Student: The target site includes a tyrosine set in a loop, between a tryptophan and a cysteine. It belongs to the bacterial UPF0102 protein DRQ33_04895, with this sequence: MSIDKKRPGRQGENMAVKYLTERGYKISHRNWYCRWGELDIIAISPDDVLVFVEVKSGRSKKFGEPVEWITHTKREHLLESARQFILENQIDDVPLRFDVITIDLASGKIKHFINAFGAD

The starting design is a 63-residue minibinder with two helices: SLEERIASFKEKYAEERAYLRELEAEYRANPGSEEIRQDMIDTANNLLNLAMIIEELERELRQ

Predicted starting complex, target first:
Amino acid sequence: MSIDKKRPGRQGENMAVKYLTERGYKISHRNWYCRWGELDIIAISPDDVLVFVEVKSGRSKKFGEPVEWITHTKREHLLESARQFILENQIDDVPLRFDVITIDLASGKIKHFINAFGAD
Amino acid sequence: SLEERIASFKEKYAEERAYLRELEAEYRANPGSEEIRQDMIDTANNLLNLAMIIEELERELRQ
């Protein structure tokens, strides 16, 4: 049993990575930090979309609606962080989106909300 | 606020540092584990990045 069980946030993130890779996503970065905050998972979808994935995990079944998970300020910070990532990695004109993955750590149930908030 | 963001990054730094210490202990018990070794490298890189961000923001706060 890995050290992940001592860090519930990492356990959820590891499960999200496995979920995405099983569905053909390529993981580019994890826990990418910049001055506005952290991008949990940065991946390339099977359709070549740059995807910024926020992971929400816990031992409660209550996650609410996607809009309830991302405050206005958090959304602004995620957008600025994504822009910074794009600039630093010299990424040119690729389609992008923001997804949310929720993980109930008690049941192991995973939900993937594609395009959970707009950048389109 | 800038102060709140600095505090948040310092909390993350402390968490990553504690995690690295746990990984180091586990690696001593499993010195051949490539999985633990890679985790240690990634965590150390995260600490460097966080330290640079904190320094930059603290410099801004002093202005």

Tutor: All the structures and binding effects we discuss are computed, and none is measured. Each candidate is compared with the parent sequence, meaning the best design so far. The starting design has no reliably predicted position on the target.

Student: Then binder Phe9 in helix 1 and Glu60 in helix 2 have no known partners. Would F9W/E60T help or hurt the interaction?

Tutor: Hurt, by prediction. This candidate has no dependable placement either, so contacts cannot explain the result. The parent sequence stays.

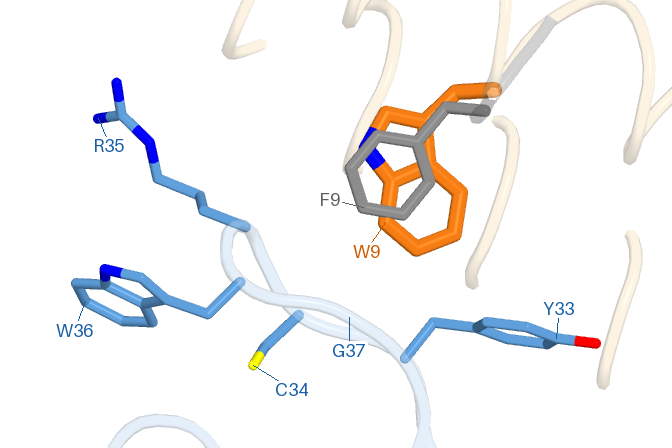
F9W near target Tyr33, Cys34, Arg35, Trp36 and Gly37, with the old side chain gray, the new one orange and target residues blue. The close-ups each come from a single predicted structure, whose polar contacts are dashed; the text goes by what most predictions agree on, which may be fewer bonds.

Student: Binder Glu15 in helix 1 and Leu50 in helix 2 also lack defined contacts. How does E15D/L50R alter recognition?

Tutor: Predicted recognition worsens, and the pair is dropped. With the placement still uncertain, I cannot blame a particular edit or contact.

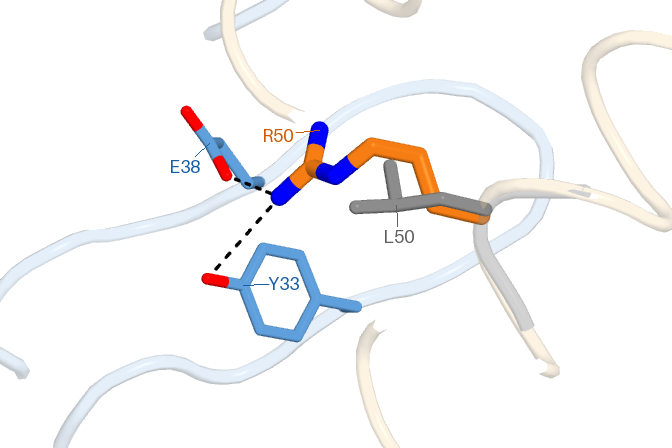
L50R near target Tyr33 and Glu38, with the earlier binder laid onto the candidate's pose.

Student: Would you expect E22D/N49K to help? It changes binder Glu22 in helix 1 and Asn49 in helix 2, neither with an established partner.

Tutor: Yes, it should help greatly, and it becomes the parent sequence. The binder now has a credible position. Its Asp22 rests against target Ile3 and forms a salt bridge with Arg7, while its Lys49 lies against target Tyr33 and hydrogen bonds to that residue's backbone. Anchoring both helices may settle the binder, though the edits share the credit.

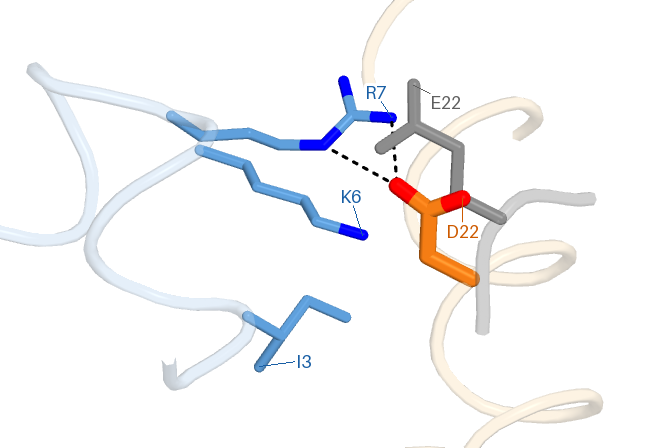
E22D near target Ile3, Lys6 and Arg7.

Student: Binder Glu15 now just grazes target Arg7. How does binding shift, if at all, with E15D alone?

Tutor: Predicted binding hardly shifts, so Glu15 stays. Asp15 has a backbone hydrogen bond with Arg7, but trading one acid for another at so marginal a contact seems to matter little.

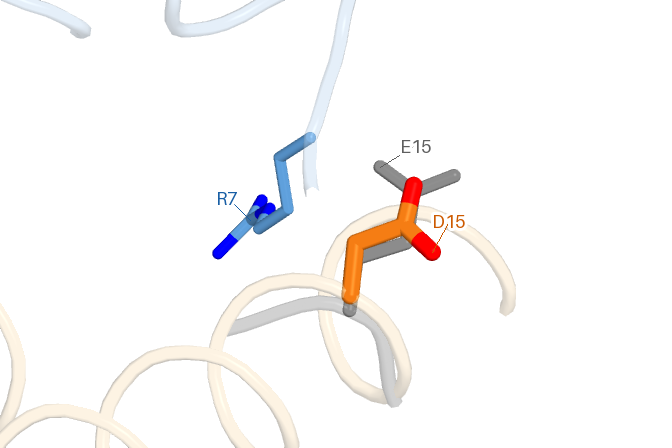
E15D beside target Arg7.

Student: In helix 1, binder Arg5 lies against target Trp36 and His77 and hydrogen bonds to the backbone of Arg35, close to its positive charge. Binder Ser8 has no lasting contact. Would R5N/S8F help or hurt?

Tutor: Help, in the prediction, and both edits are carried forward. Asn5 makes no consistent contact, Phe8 settles against target Gly37, and binder Glu16 now meets target Tyr33. Removing charge repulsion could contribute, as could covering a glycine, whose lack of a side chain lets a ring approach the backbone. The effects cannot be separated here.

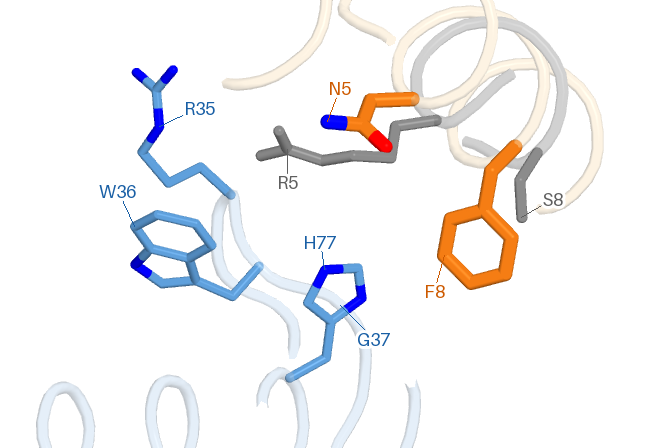
R5N/S8F near target Arg35, Trp36, Gly37 and His77.

Student: Binder Phe9 sits against target Cys34, Arg35 and Gly37, and binder Glu60 forms a salt bridge with Arg35. How does F9Y/E60D alter recognition?

Tutor: Modelled recognition worsens, so neither edit is kept. Yet Asp60 retains the salt bridge, and Tyr9 touches Arg35 and hydrogen bonds to the backbone of all those loop residues. Such bonds may not repay the cost of taking a hydroxyl out of water.

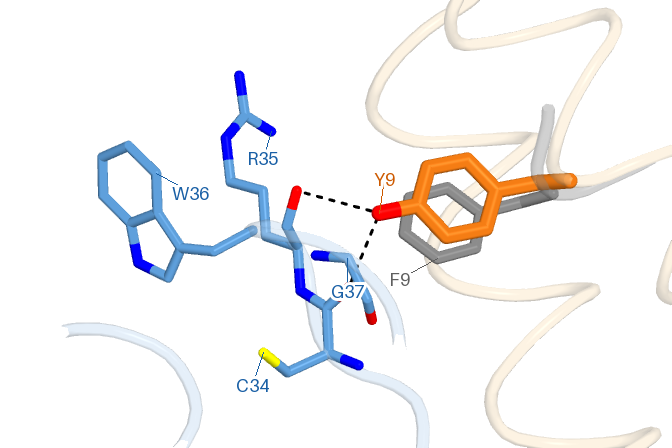
F9Y near target Cys34, Arg35, Trp36 and Gly37.

Student: Would you expect E60D by itself, shortening that acidic partner of target Arg35, to help engagement?

Tutor: No, predicted engagement is about the same, and Glu60 stays. The salt bridge survives, although binder Glu16 stops resting on target Tyr33. Either acid seems to serve, which points to F9Y as the likelier cause of the previous setback.

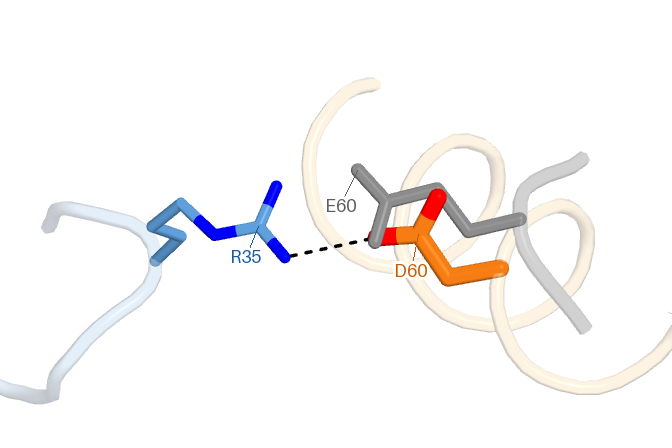
E60D beside target Arg35.

Student: Binder Ile53, in helix 2, presses against target Tyr33 and Cys34. Which way does binding move with I53V?

Tutor: Downward, by prediction, so we keep isoleucine. Val53 touches Cys34 and Arg35 but loses Tyr33, and binder Asp22 loses its salt bridge to target Arg7. Valine is a carbon smaller and probably fills this nonpolar spot less well.

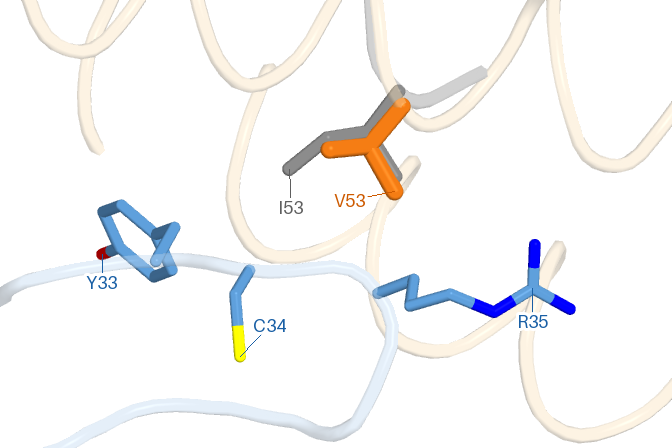
I53V near target Tyr33, Cys34 and Arg35.

Student: Back to binder Phe9, against target Cys34, Arg35 and Gly37. Would F9L help or hurt?

Tutor: It is predicted to help, and it joins the parent sequence. Leu9 only brushes those residues and Tyr33, but other contacts appear. Binder Asn5 hydrogen bonds to the backbone of target Arg35, binder Leu57 rests on Arg35, and binder Phe8 reaches target Glu38. Binder Glu56 gives up its salt bridge to Arg35. A smaller nonpolar side chain may let its neighbors seat better.

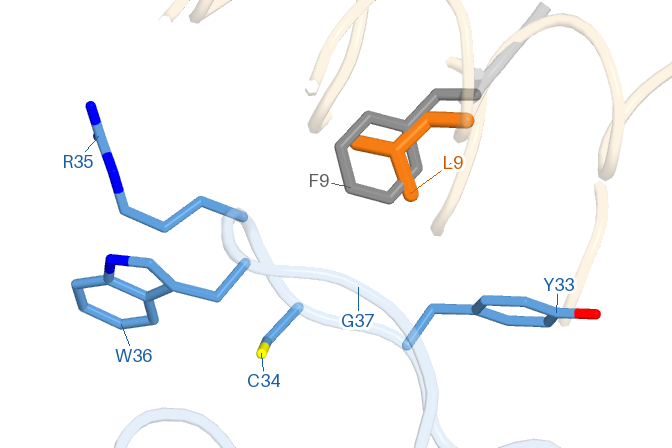
F9L near target Tyr33, Cys34, Arg35, Trp36 and Gly37.

Student: Binder Lys49 hydrogen bonds to the backbone of target Tyr33. What does K49D do to recognition?

Tutor: Predicted recognition worsens sharply, and Lys49 stays. Asp49 holds no stable contact, and binder Asn46 loses its hydrogen bond to the backbone of target Asn31. Aspartate is short and cannot donate a hydrogen bond to a backbone carbonyl as lysine can, which probably loosens this part of helix 2.

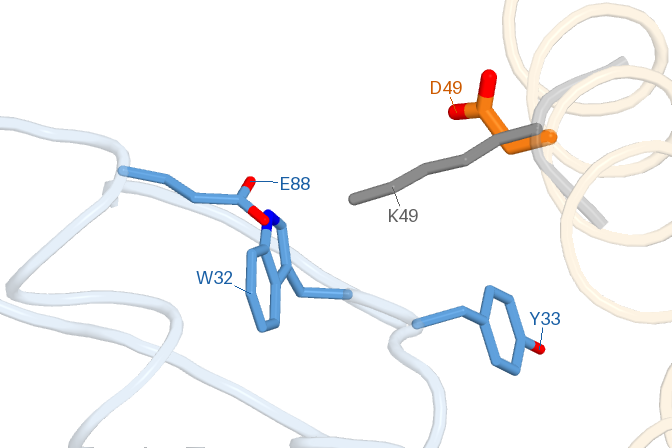
K49D near target Trp32, Tyr33 and Glu88.

Student: Binder Leu9 lightly touches the target loop at Tyr33, Cys34, Arg35 and Gly37. Would you expect L9R to help?

Tutor: No, it should hinder engagement severely, so Leu9 remains. Arg9 hydrogen bonds to the backbone of Cys34 and Arg35 and lies against Gly37. Binder Glu56 regains its salt bridge to Arg35, and binder Glu15 gains a backbone hydrogen bond with target Arg7. However, binder Phe8 leaves target Gly37 and Glu38, and binder Asp22 parts from Arg7. As with tyrosine, a large polar group here seems to cost more than its bonds return.

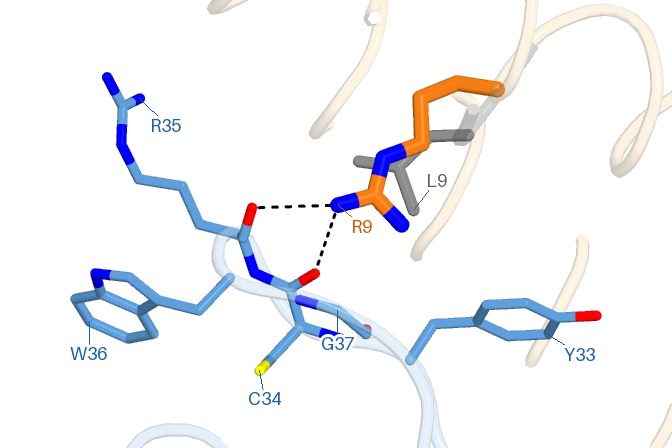
L9R near target Tyr33, Cys34, Arg35, Trp36 and Gly37.

Student: Binder Asn46 and Leu50, in helix 2, both rest on target Tyr33, and Asn46 also bonds to the backbone of target Asn31. How does binding shift with N46L/L50H?

Tutor: Computed binding falls steeply, and the pair is discarded. The binder no longer has a reliable placement. Leucine cannot make asparagine's side-chain hydrogen bond, and histidine is a more polar neighbor for the tyrosine ring. Either or both could be responsible.

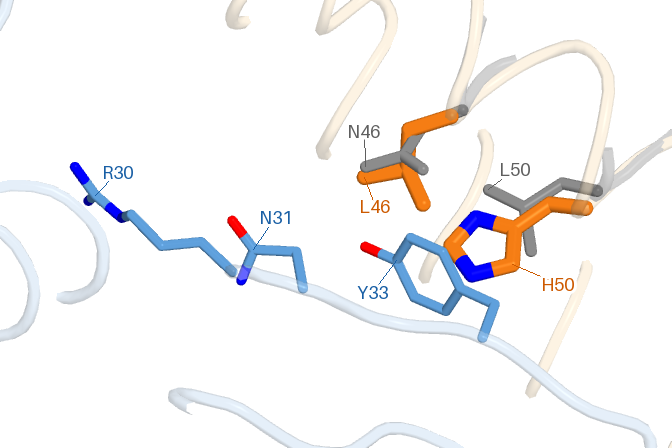
N46L/L50H near target Arg30, Asn31 and Tyr33, with the candidate laid onto the parent sequence's pose.

Student: In helix 1, binder Asn5 bonds to the backbone of target Arg35, and binder Leu23 touches target Ile3. Would N5A/L23M help or hurt?

Tutor: Hurt, according to the prediction, so the parent sequence stands. Met23 still meets Ile3, while Ala5 only skims Arg35. The missing hydrogen bond is a plausible cause, but methionine may also fit less well.

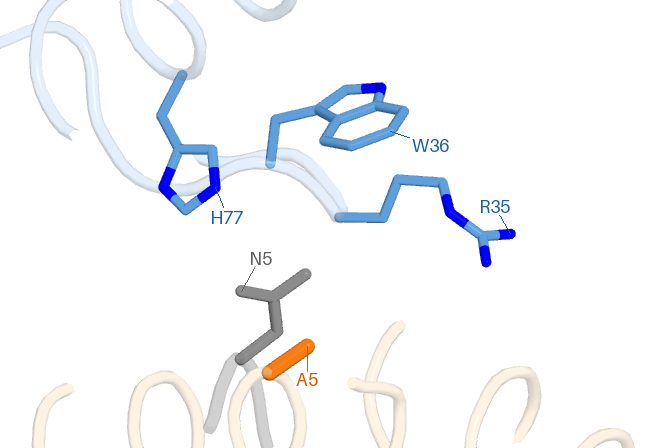
N5A near target Arg35, Trp36 and His77.

Student: Binder Ile53 now lies against target Tyr33, Cys34 and Arg35. How does I53D alter recognition?

Tutor: Modelled recognition becomes much worse, and Ile53 stays. Asp53 loses that packing and sits near the like charge of target Glu88. Binder Asn46 and Lys49 pick up contacts with target Arg30 and Trp32, respectively. Meanwhile, binder Phe8 and Lys12 lose target Glu38, and binder Asn5 touches target Arg35 without its hydrogen bond. Together with valine, this suggests the position needs enough nonpolar bulk.

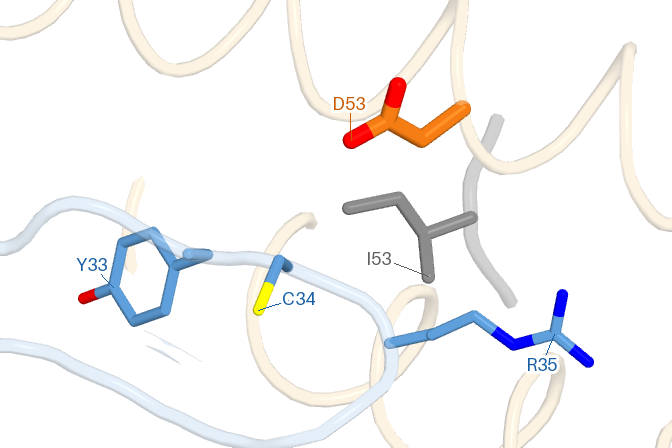
I53D near target Tyr33, Cys34 and Arg35.

Student: Binder Leu9 brushes the target's tyrosine loop, and binder Asp22 touches target Ile3 and pairs with Arg7. Would you expect L9F/D22S to help?

Tutor: No, it should hinder engagement, and it is set aside. Phe9 lies against target Arg35 and Gly37, but the contacts binder Asn5 and Phe8 gained with leucine disappear. Ser22 has no lasting partner, and binder Ala18 loses its backbone hydrogen bond with Arg7. New contacts, including a salt bridge from binder Glu16 to Arg7, apparently fail to compensate. Since phenylalanine already trailed leucine, the cost of D22S itself is unclear.

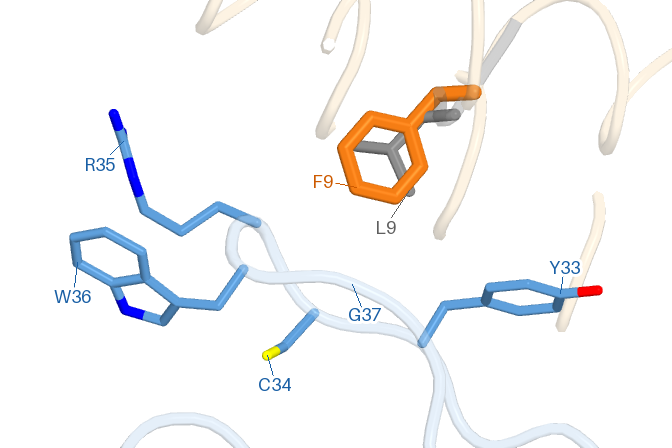
L9F near target Tyr33, Cys34, Arg35, Trp36 and Gly37.

Student: Binder Leu2, early in helix 1, grazes target Arg35, and binder Leu50 rests on target Tyr33. Does binding shift with L2E/L50M?

Tutor: It is predicted to shift downward, so neither edit is kept. Glu2 forms a salt bridge with Arg35 and Met50 still meets Tyr33, but binder Ile53 loses contact with that tyrosine. Disturbed packing may outweigh the new charge pair, though neither edit appears alone.

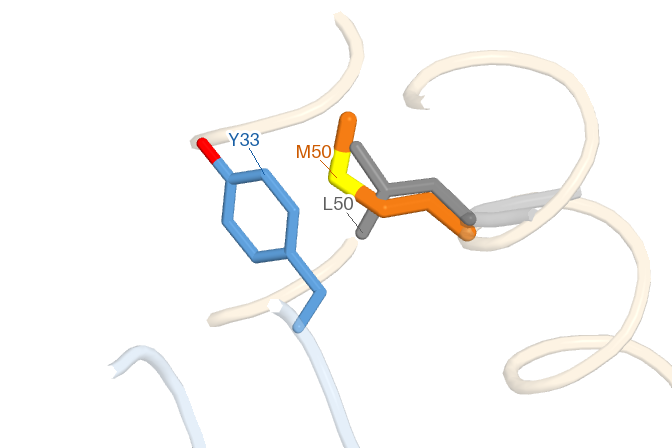
L50M beside target Tyr33.

Student: Which design comes out best overall?

Tutor: The one carrying R5N/S8F/F9L/E22D/N49K. It is predicted to bind far better than the starting design, with a confidently modelled interface. Its sequence is: SLEENIAFLKEKYAEERAYLRDLEAEYRANPGSEEIRQDMIDTANNLLKLAMIIEELERELRQ

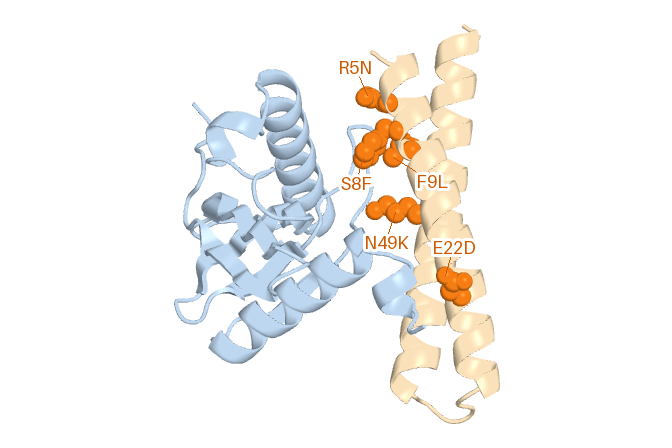
The whole final complex, with the target pale blue, the binder pale orange and side chains that differ from the start as orange spheres.

Student: What does this target want from a binder?

Tutor: The predictions favor surrounding target Tyr33, with nonpolar Leu50 and Ile53 from the binder and further packing from its Lys12, Glu16 and Asn46. They also favor side chains that can hydrogen bond to the loop's backbone: binder Asn46 to target Asn31, Lys49 to Tyr33, and Asn5 to Arg35. Binder Phe8 covers target Gly37 and Glu38, with a modest nonpolar residue such as leucine preferred at binder position 9.

Complementary charges complete the modelled interface. Binder Asp22 pairs with target Arg7, Glu16 with Arg10, Lys12 with Glu38, and an acid at position 60 with Arg35. Binder Leu57 also rests on Arg35, while binder Tyr19, Asp22 and Leu23 cover target Ile3.

The predictions argue against large polar groups at binder position 9, aspartate at 49 or 53, a smaller side chain at 53, and replacing Asn46 and Leu50 together. An added hydrogen bond or salt bridge is no sure gain, especially when neighboring packing is lost.